Refining a nanobody against a PE domain-containing protein

A histidine, flanked by acidic residues on one side and a lysine and hydrophobic side chains on the other, marks the middle of this mostly helical site. The target is a PE domain-containing protein from Actinomycetes, possibly one domain of it. Every structure and binding outcome here is predicted by a model, not measured.

Target sequence: MHSAGPGGYRFEPGTVAALISRWEDVLHGLQSDQKVQEMALASAQPPSPDPPAVEQARLVQASLQRCIDHNVSMQRQAYAYINALKKATGTYTQHDAEVADALGKVNPGNSAPGGIYQ

Starting nanobody: QVQLQESGGGLVQPGGSLRLSCAASGDIFRIYDTGWYRQAPGHQRELVAVKRYKGSDLYTESVKGRFTISRDNARKMVYLQMNSLKPEDTAVYYCNADVRLRDGGIYEFYNYWGQGTQVTVSS

Structure prediction before any mutation:
């Protein structure tokens, strides 16, 4: 039976580091997929001004936007999980807090020059 | 600390070619997606090409077949070969990279931009 207190579940240090690394790779994969989805959204224009073509394009755009929103939600969850692991092992830093705060703001796929931290 | 430095921009005639280079420096553990974006005056910055860490490369529609992105992981370089250049390709081109930094066994990641290099296509 696993004990369910804050910090009550024991981890080997190497095991937690590997877990964090795997989840950070997942996070980067989600960020990469967001670029694909945003490019698809930008390309989802009607092929003609005909009302049926315009309506079909609108439906495709709405679907892509929902996929993007879901992807961003997964990124936020991945960050929350990574940060919980870092806090449990005493490796959470001010940098991690700054990244979490920046991700909580709407990210349209553009970042400031020099990364999230300036 | 990571820096991205672009080079290879300049003035070229329509139909000509340029090769942009982007050098990444710093204490980098891993480079994920790298790519090129561009911004023309009065326009929003747009994605041009991305070398994906996993998956196929991405290109915006207007450059497919003309531009090729490539990467030299050993030298931490990313390149954009631009062929059959058109006046519409005139813009400042920015290198972008998602990286993980090495920090004594703690890994951190950042998204970095270069300062940009001007590409001008005119007769």
């Amino acid at each position: 039976m696993h004990s369910a207190g804050p910090g009550g579940y024991r981890f080997e240090p190497g095991t937690v580091a590997a877990l964090i690394s795997r989840w950070e790779d997942v996070l980067h994969g989600l960020q990469s997929d967001q670029k694909v989805q945003e490019m698809a959204l930008a390309s989802a224009q009607p092929p003609s001004p005909d009302p049926p073509a315009v309506e079909q394009a609108r439906l495709v755009q709405a679907s892509l936007q929902r996929c993007i929103d879901h992807n961003v939600s997964m990124q936020r969850q991945a960050y929350a999980y990574i940060n919980a692991l870092k806090k449990a092992t005493g490796t959470y830093t001010q940098h991690d807090a700054e990244v979490a705060d920046a991700l909580g703001k709407v990210n349209p796929g553009n970042s400031a020059p020099g990364g999230i931290y300036q | 600390q990571v820096q991205l430095q672009e080079s290879g921009g300049g003035l070229v005639q329509p139909g000509g070619s340029l090769r942009l280079s982007c050098a990444a420096s710093g204490d980098i553990f891993r480079i994920y997606d790298t790519g090129w974006y561009r911004q023309a005056p009065g326009h929003q910055r747009e994605l041009v090409a991305v070398k994906r860490y996993k998956g196929s490369d991405l290109y915006t529609e207007s450059v497919k077949g003309r531009f090729t992105i490539s990467r030299d992981n050993a030298r931490k370089m990313v390149y954009l070969q631009m062929n059959s250049l058109k006046p519409e390709d005139t813009a400042v081109y920015y290198c972008n990279a998602d990286v993980r930094l090495r920090d004594g066994g703690i890994y951190e990641f950042y998204n970095y931009w270069g300062q940009g290099t001007q590409v001008t296509v005119s007769s």

Numbering runs sequentially along each chain, not by an antibody scheme. Each step mutates the template, the best binder so far.

Q: What does Asp33→Phe in the binder's CDR1 do?

A: It ranks far lower. The aspartate hydrogen-bonds to target Ser32 and forms a salt bridge with Lys35. Phenylalanine can do neither, which probably explains why the variant cannot be placed reliably.

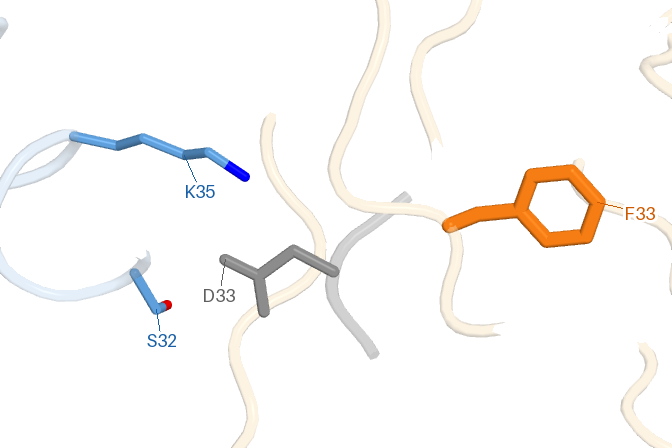
Asp33→Phe is overlaid on the template pose, with the old side chain gray, the new one orange, and target Ser32 and Lys35 blue. In every panel, a dashed line is a polar contact in that particular model; the text goes by what most predictions agree on, which may be fewer bonds.

Q: How do Arg52→His in CDR2 and Phe109→Leu in CDR3 fare?

A: The calculation strongly disfavors them. In the template, the arginine hydrogen-bonds to target Ser32, and the phenylalanine rests against target Leu27 and Tyr79. The variant has no dependable pose to show which change matters.

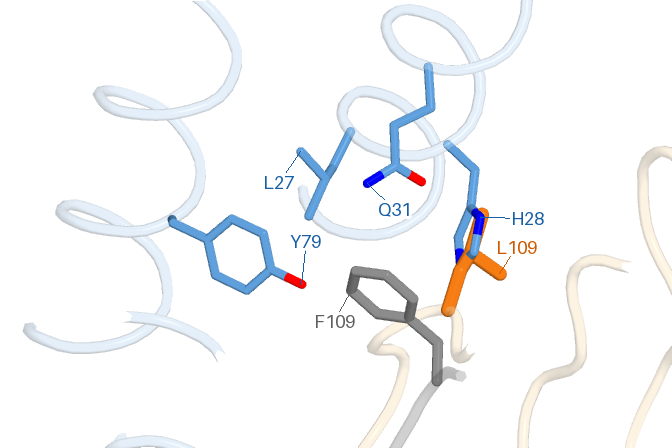
Phe109→Leu is overlaid on the template pose near target Leu27 and Tyr79.

Q: What about Arg30→Gln in CDR1 with Tyr110→Thr in CDR3?

A: The pair ranks about level, and the template stays. The binder shifts, losing the arginine's salt bridge to target Asp25 and the tyrosine's packing against target Tyr117, so neither contact seems essential.

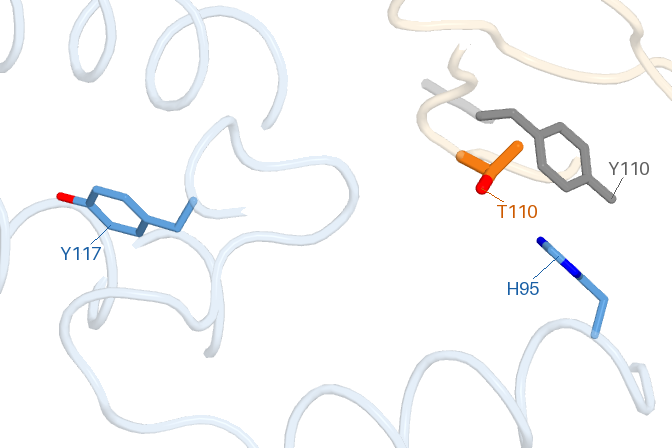
Tyr110→Thr appears with target His95 and Tyr117.

Q: What if Phe109→Leu comes with Tyr110→Phe?

A: This variant ranks higher and becomes the template. Leu109 keeps the contact with target Leu27 and trades Tyr79 for His28, while binder Phe110 has no lasting partner. A nonaromatic side chain may fit better beside the histidine, though neither mutation is tested alone.

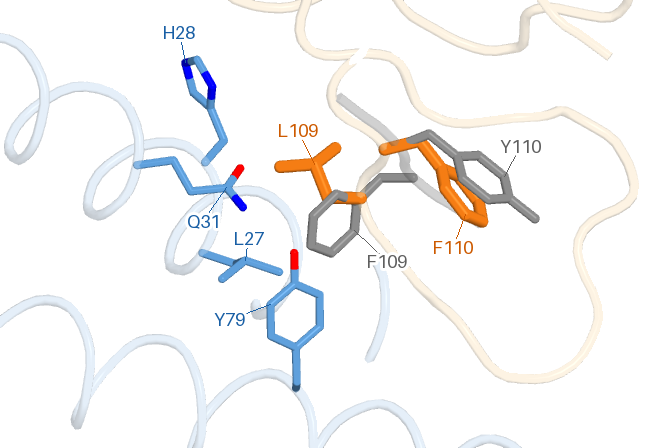
Phe109→Leu and Tyr110→Phe are shown in the new pose with target Leu27, His28 and Tyr79.

Q: What follows from Tyr32→Pro in CDR1 and Leu58→Asp in CDR2?

A: The result is far inferior by the score. The tyrosine lies against target His28, and the leucine covers target Lys35, Val36 and Met39. No trustworthy pose emerges, perhaps because proline distorts the loop or aspartate brings charge to a largely nonpolar patch.

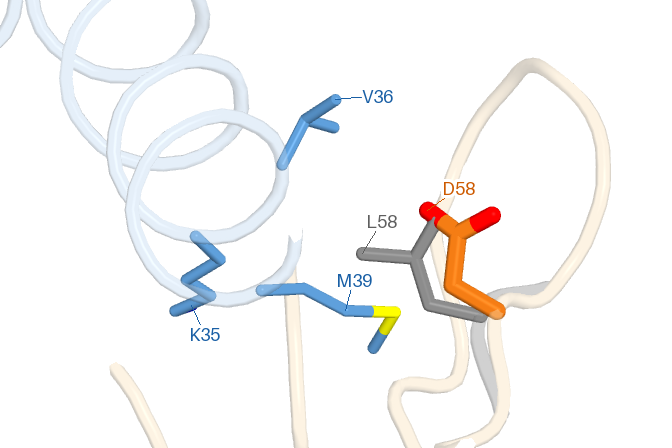
Leu58→Asp is overlaid on the template pose beside target Lys35, Val36 and Met39.

Q: How do Arg100→Met and Tyr107→Asn in CDR3 compare?

A: They roughly tie with the template and are not kept. In a shifted pose, methionine replaces a salt bridge to target Glu24 with packing, and asparagine only grazes target Lys86, where the tyrosine rested. The new packing may offset the losses.

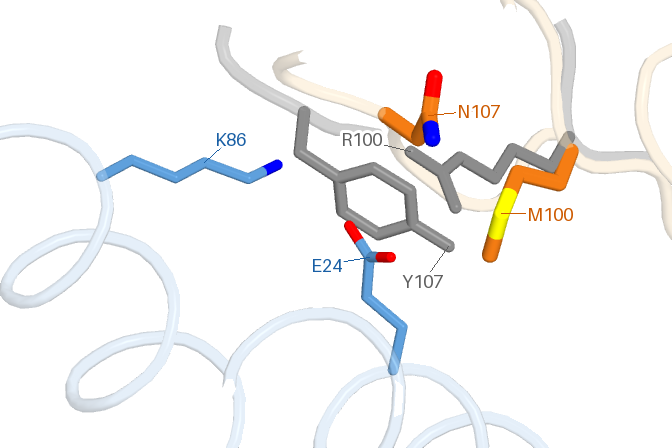
Arg100→Met and Tyr107→Asn are shown in the new pose with target Glu24 and Lys86.

Q: And Arg100→Tyr with Glu108→Asp, also in CDR3?

A: They rank lower. The binder moves, the tyrosine meets target Glu24 through packing and a hydrogen bond, and the shorter aspartate loses a faint contact with target Lys86. The lost salt bridge is an incomplete explanation, since the methionine variant lacks it too.

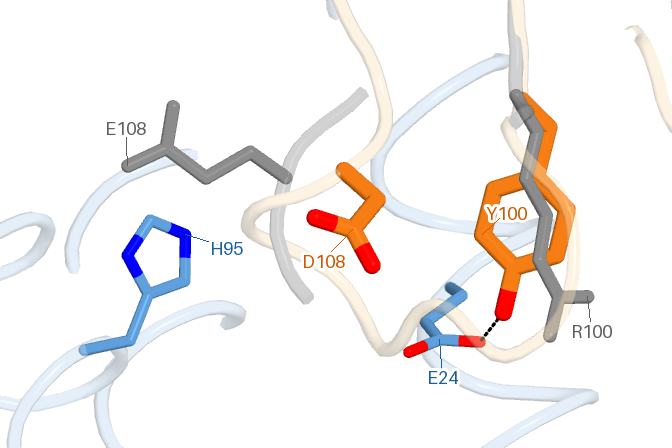
Arg100→Tyr and Glu108→Asp are shown in the new pose with target Glu24 and His95.

Q: What comes of Tyr53→Arg in CDR2 and Ile106→Pro in CDR3?

A: The calculation disfavors them. Arginine gives up the tyrosine's packing against target His28, while proline, like isoleucine, only skims the target. Either the lost packing or a stiffer loop could be responsible.

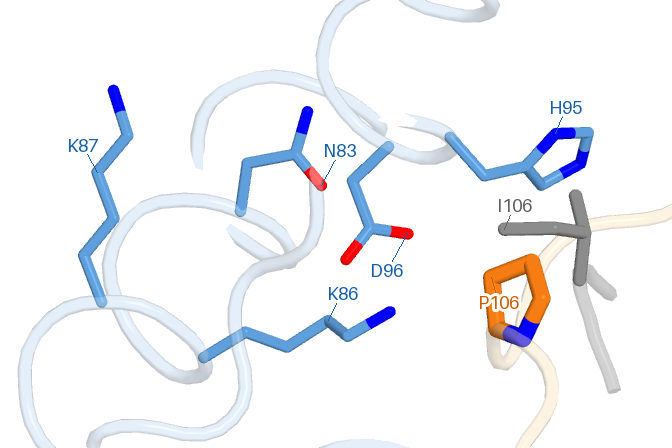
Ile106→Pro appears with target Asn83, Lys86 and Asp96.

Q: Where does Arg52→His with Tyr107→Lys land?

A: It ranks far lower. The template's arginine brushes target Ser32, Asp33 and Val36, and its tyrosine leans on target Lys86, which might repel a lysine. Both His52 variants lack a reliable pose, casting suspicion on that mutation without isolating it.

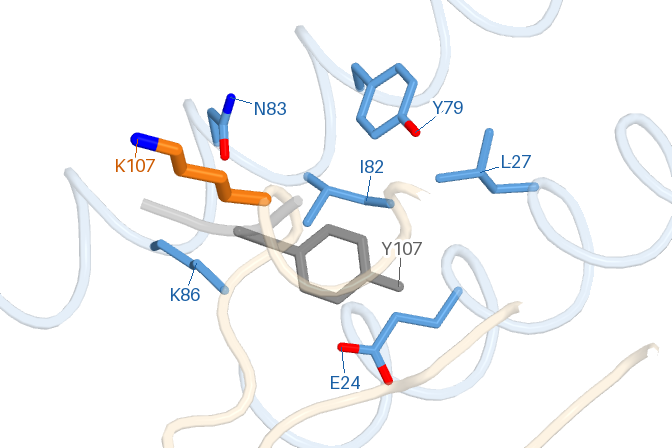
Tyr107→Lys is overlaid on the template pose near target Glu24, Tyr79 and Lys86.

Q: What do Phe29→Ser in CDR1 and Leu109→Ile do?

A: They are superior by the score, and both enter the template. Binder position 29 has no stable contact before or after. Isoleucine, branched nearer the backbone, sits against target Glu24 and His28 instead of Leu27 and His28. As the binder resettles, its Asp98 gains packing and a hydrogen bond with target His28, and its Arg52 meets target Val36, although its Leu58 leaves target Met39. The benefit may come from this wider rearrangement.

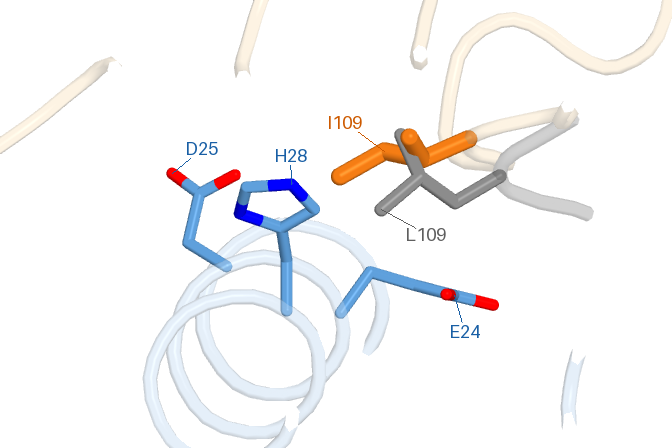
Leu109→Ile is shown in the new pose with target Glu24, Asp25 and His28.

Q: What about Arg100→Lys alone?

A: The calculation favors it, and it is carried forward. The arginine by now pairs with target Asp25. Lysine keeps that salt bridge and adds hydrogen bonds to the side chain and backbone of target Ser21, suggesting that its compact charged tip fits better here. With the accompanying shift, binder Tyr32 settles against target Asp25 and binder Ile106 against target Ile20 and Lys86, while binder Tyr107 leaves target Ala17 and Ser21.

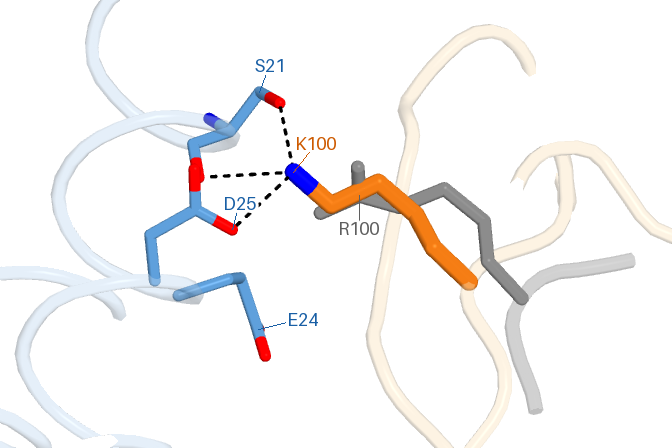
Arg100→Lys appears with target Ser21, Glu24 and Asp25.

Q: How do Arg52→Gln and Phe110→Ser fare?

A: They rank far lower. The arginine now forms a salt bridge with the target's Asp33 and lies against its Val36, whereas the phenylalanine hardly reaches target Tyr117. Losing the arginine seems the likelier cause, but there is no credible pose to inspect.

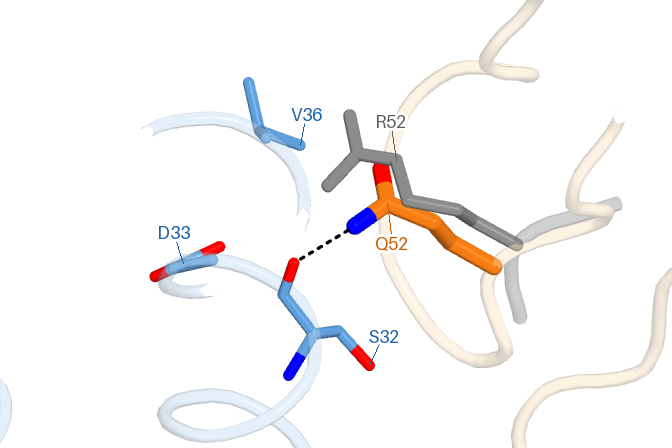
Arg52→Gln appears with target Ser32, Asp33 and Val36.

Q: What is the effect of Ile106→Val with Ile109→Leu?

A: The pair is inferior by the score. Valine moves from target Ile20 and Lys86 to Thr91. Leucine loses the backbone hydrogen bond to target Glu24 and the close packing there and at His28, and binder Asp98 loses its hydrogen bond to that histidine. Side-chain shape apparently helps seat CDR3.

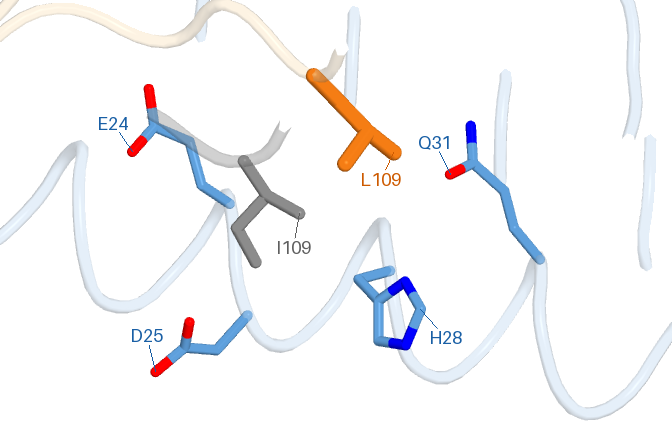
Ile109→Leu appears with target Glu24, His28 and Gln31.

Q: And Tyr32→Arg with Asp98→Glu, in CDR1 and CDR3?

A: They are strongly disfavored by the calculation. Arginine still touches target His28 but drops the tyrosine's hydrogen bond and packing with Asp25. Glutamate keeps the polar links to target His28 and Lys35 but not the packing, and binder Ile109 parts from target Glu24. Suitable charges seem not to make up for altered geometry.

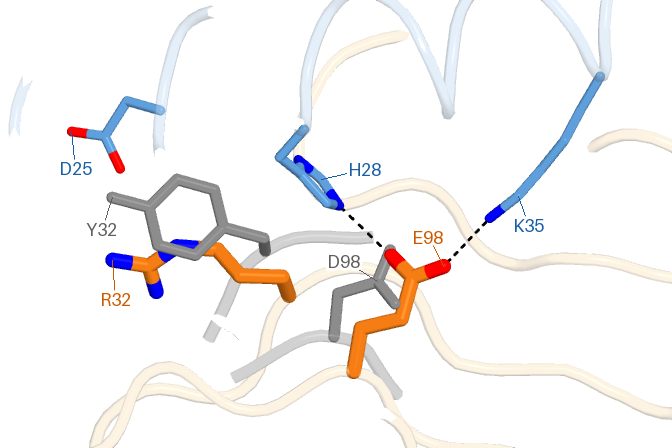
Tyr32→Arg and Asp98→Glu appear with target Asp25, His28 and Lys35.

Q: What happens with Leu58→Ala and Ile109→Leu?

A: The variant ranks far lower. Alanine seems too small to cover target Lys35, Val36 and Met39, and Leu109 again makes only glancing contact. The binder shifts, and its Lys100 loses the hydrogen bonds to target Ser21.

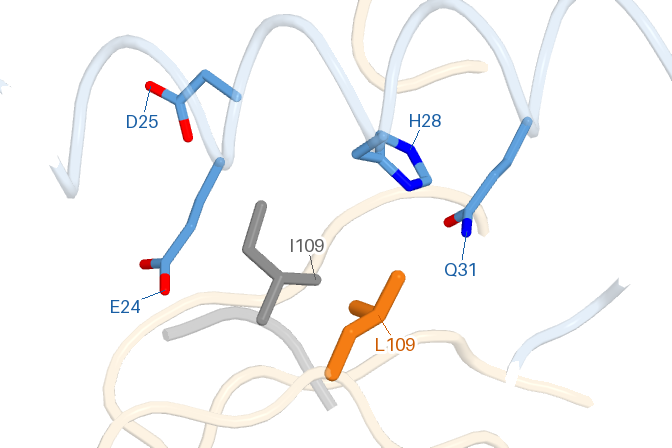
Ile109→Leu is drawn beside target Glu24, Asp25, His28 and Gln31.

Q: How about Gly105→Ile and Glu108→Ser in CDR3?

A: They rank lower. In an altered pose, isoleucine reaches target Thr91 and serine hydrogen-bonds to target Glu24. Removing the glutamate relieves like-charge crowding near target Glu24 and Asp96 but sacrifices a salt bridge to Lys86. That bridge, or glycine's flexibility, may matter more.

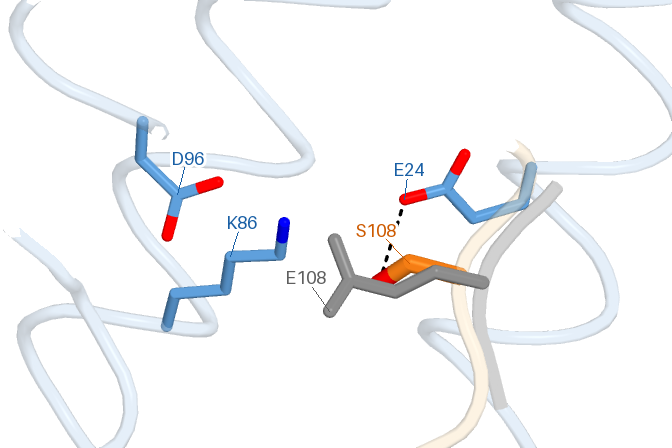
Glu108→Ser appears with target Glu24, Lys86 and Asp96.

Q: What do Leu58→Ile and, in CDR3, Asn111→Asp bring?

A: They are far inferior by the score. Isoleucine keeps target Val36 but loses Lys35 and Met39, and the binder's movement separates its Lys100 from target Ser21. Binder position 111 has no settled partner either way, so contacts cannot explain its part.

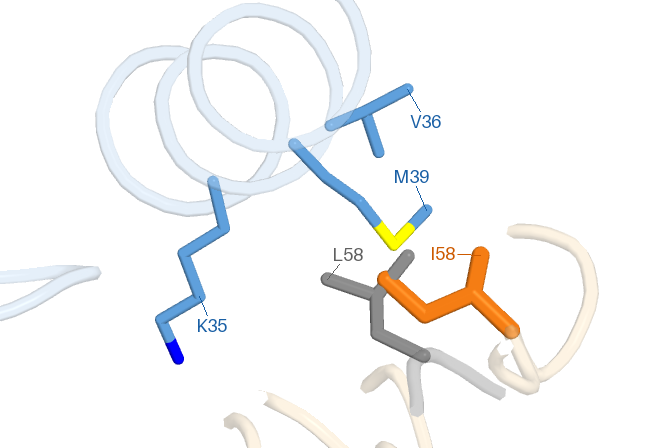
Leu58→Ile appears with target Lys35, Val36 and Met39.

The best design overall is the template formed at the Arg100→Lys step. It differs from the start by Phe29→Ser, Arg100→Lys, Phe109→Ile and Tyr110→Phe and ranks far higher, with an interface predicted at moderate confidence.

Final nanobody: QVQLQESGGGLVQPGGSLRLSCAASGDISRIYDTGWYRQAPGHQRELVAVKRYKGSDLYTESVKGRFTISRDNARKMVYLQMNSLKPEDTAVYYCNADVKLRDGGIYEIFNYWGQGTQVTVSS

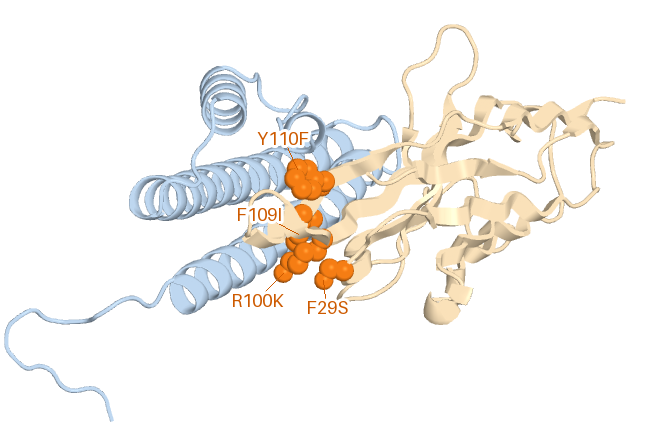
The final complex shows the target in pale blue, the binder in pale orange and the mutated side chains as orange spheres.

The predictions favor a binder that surrounds target His28 with an aromatic Tyr32, short acidic side chains at 33 and 98 that also pair with target Lys35, and a branched hydrophobic Ile109. On one flank, they favor binder Lys100 for target Ser21 and Asp25, the only gain traced to a single mutation, with binder Ile106 and Glu108 meeting target Lys86. On the other, they favor binder Arg52 opposite target Asp33 and binder Leu58 across target Lys35, Val36 and Met39.

They argue against phenylalanine at binder position 33 and, on the evidence of paired mutations, against replacing Tyr32, Arg52 or Leu58 or returning Ile109 to leucine. Even a swap between leucine and isoleucine should not be assumed neutral at this site.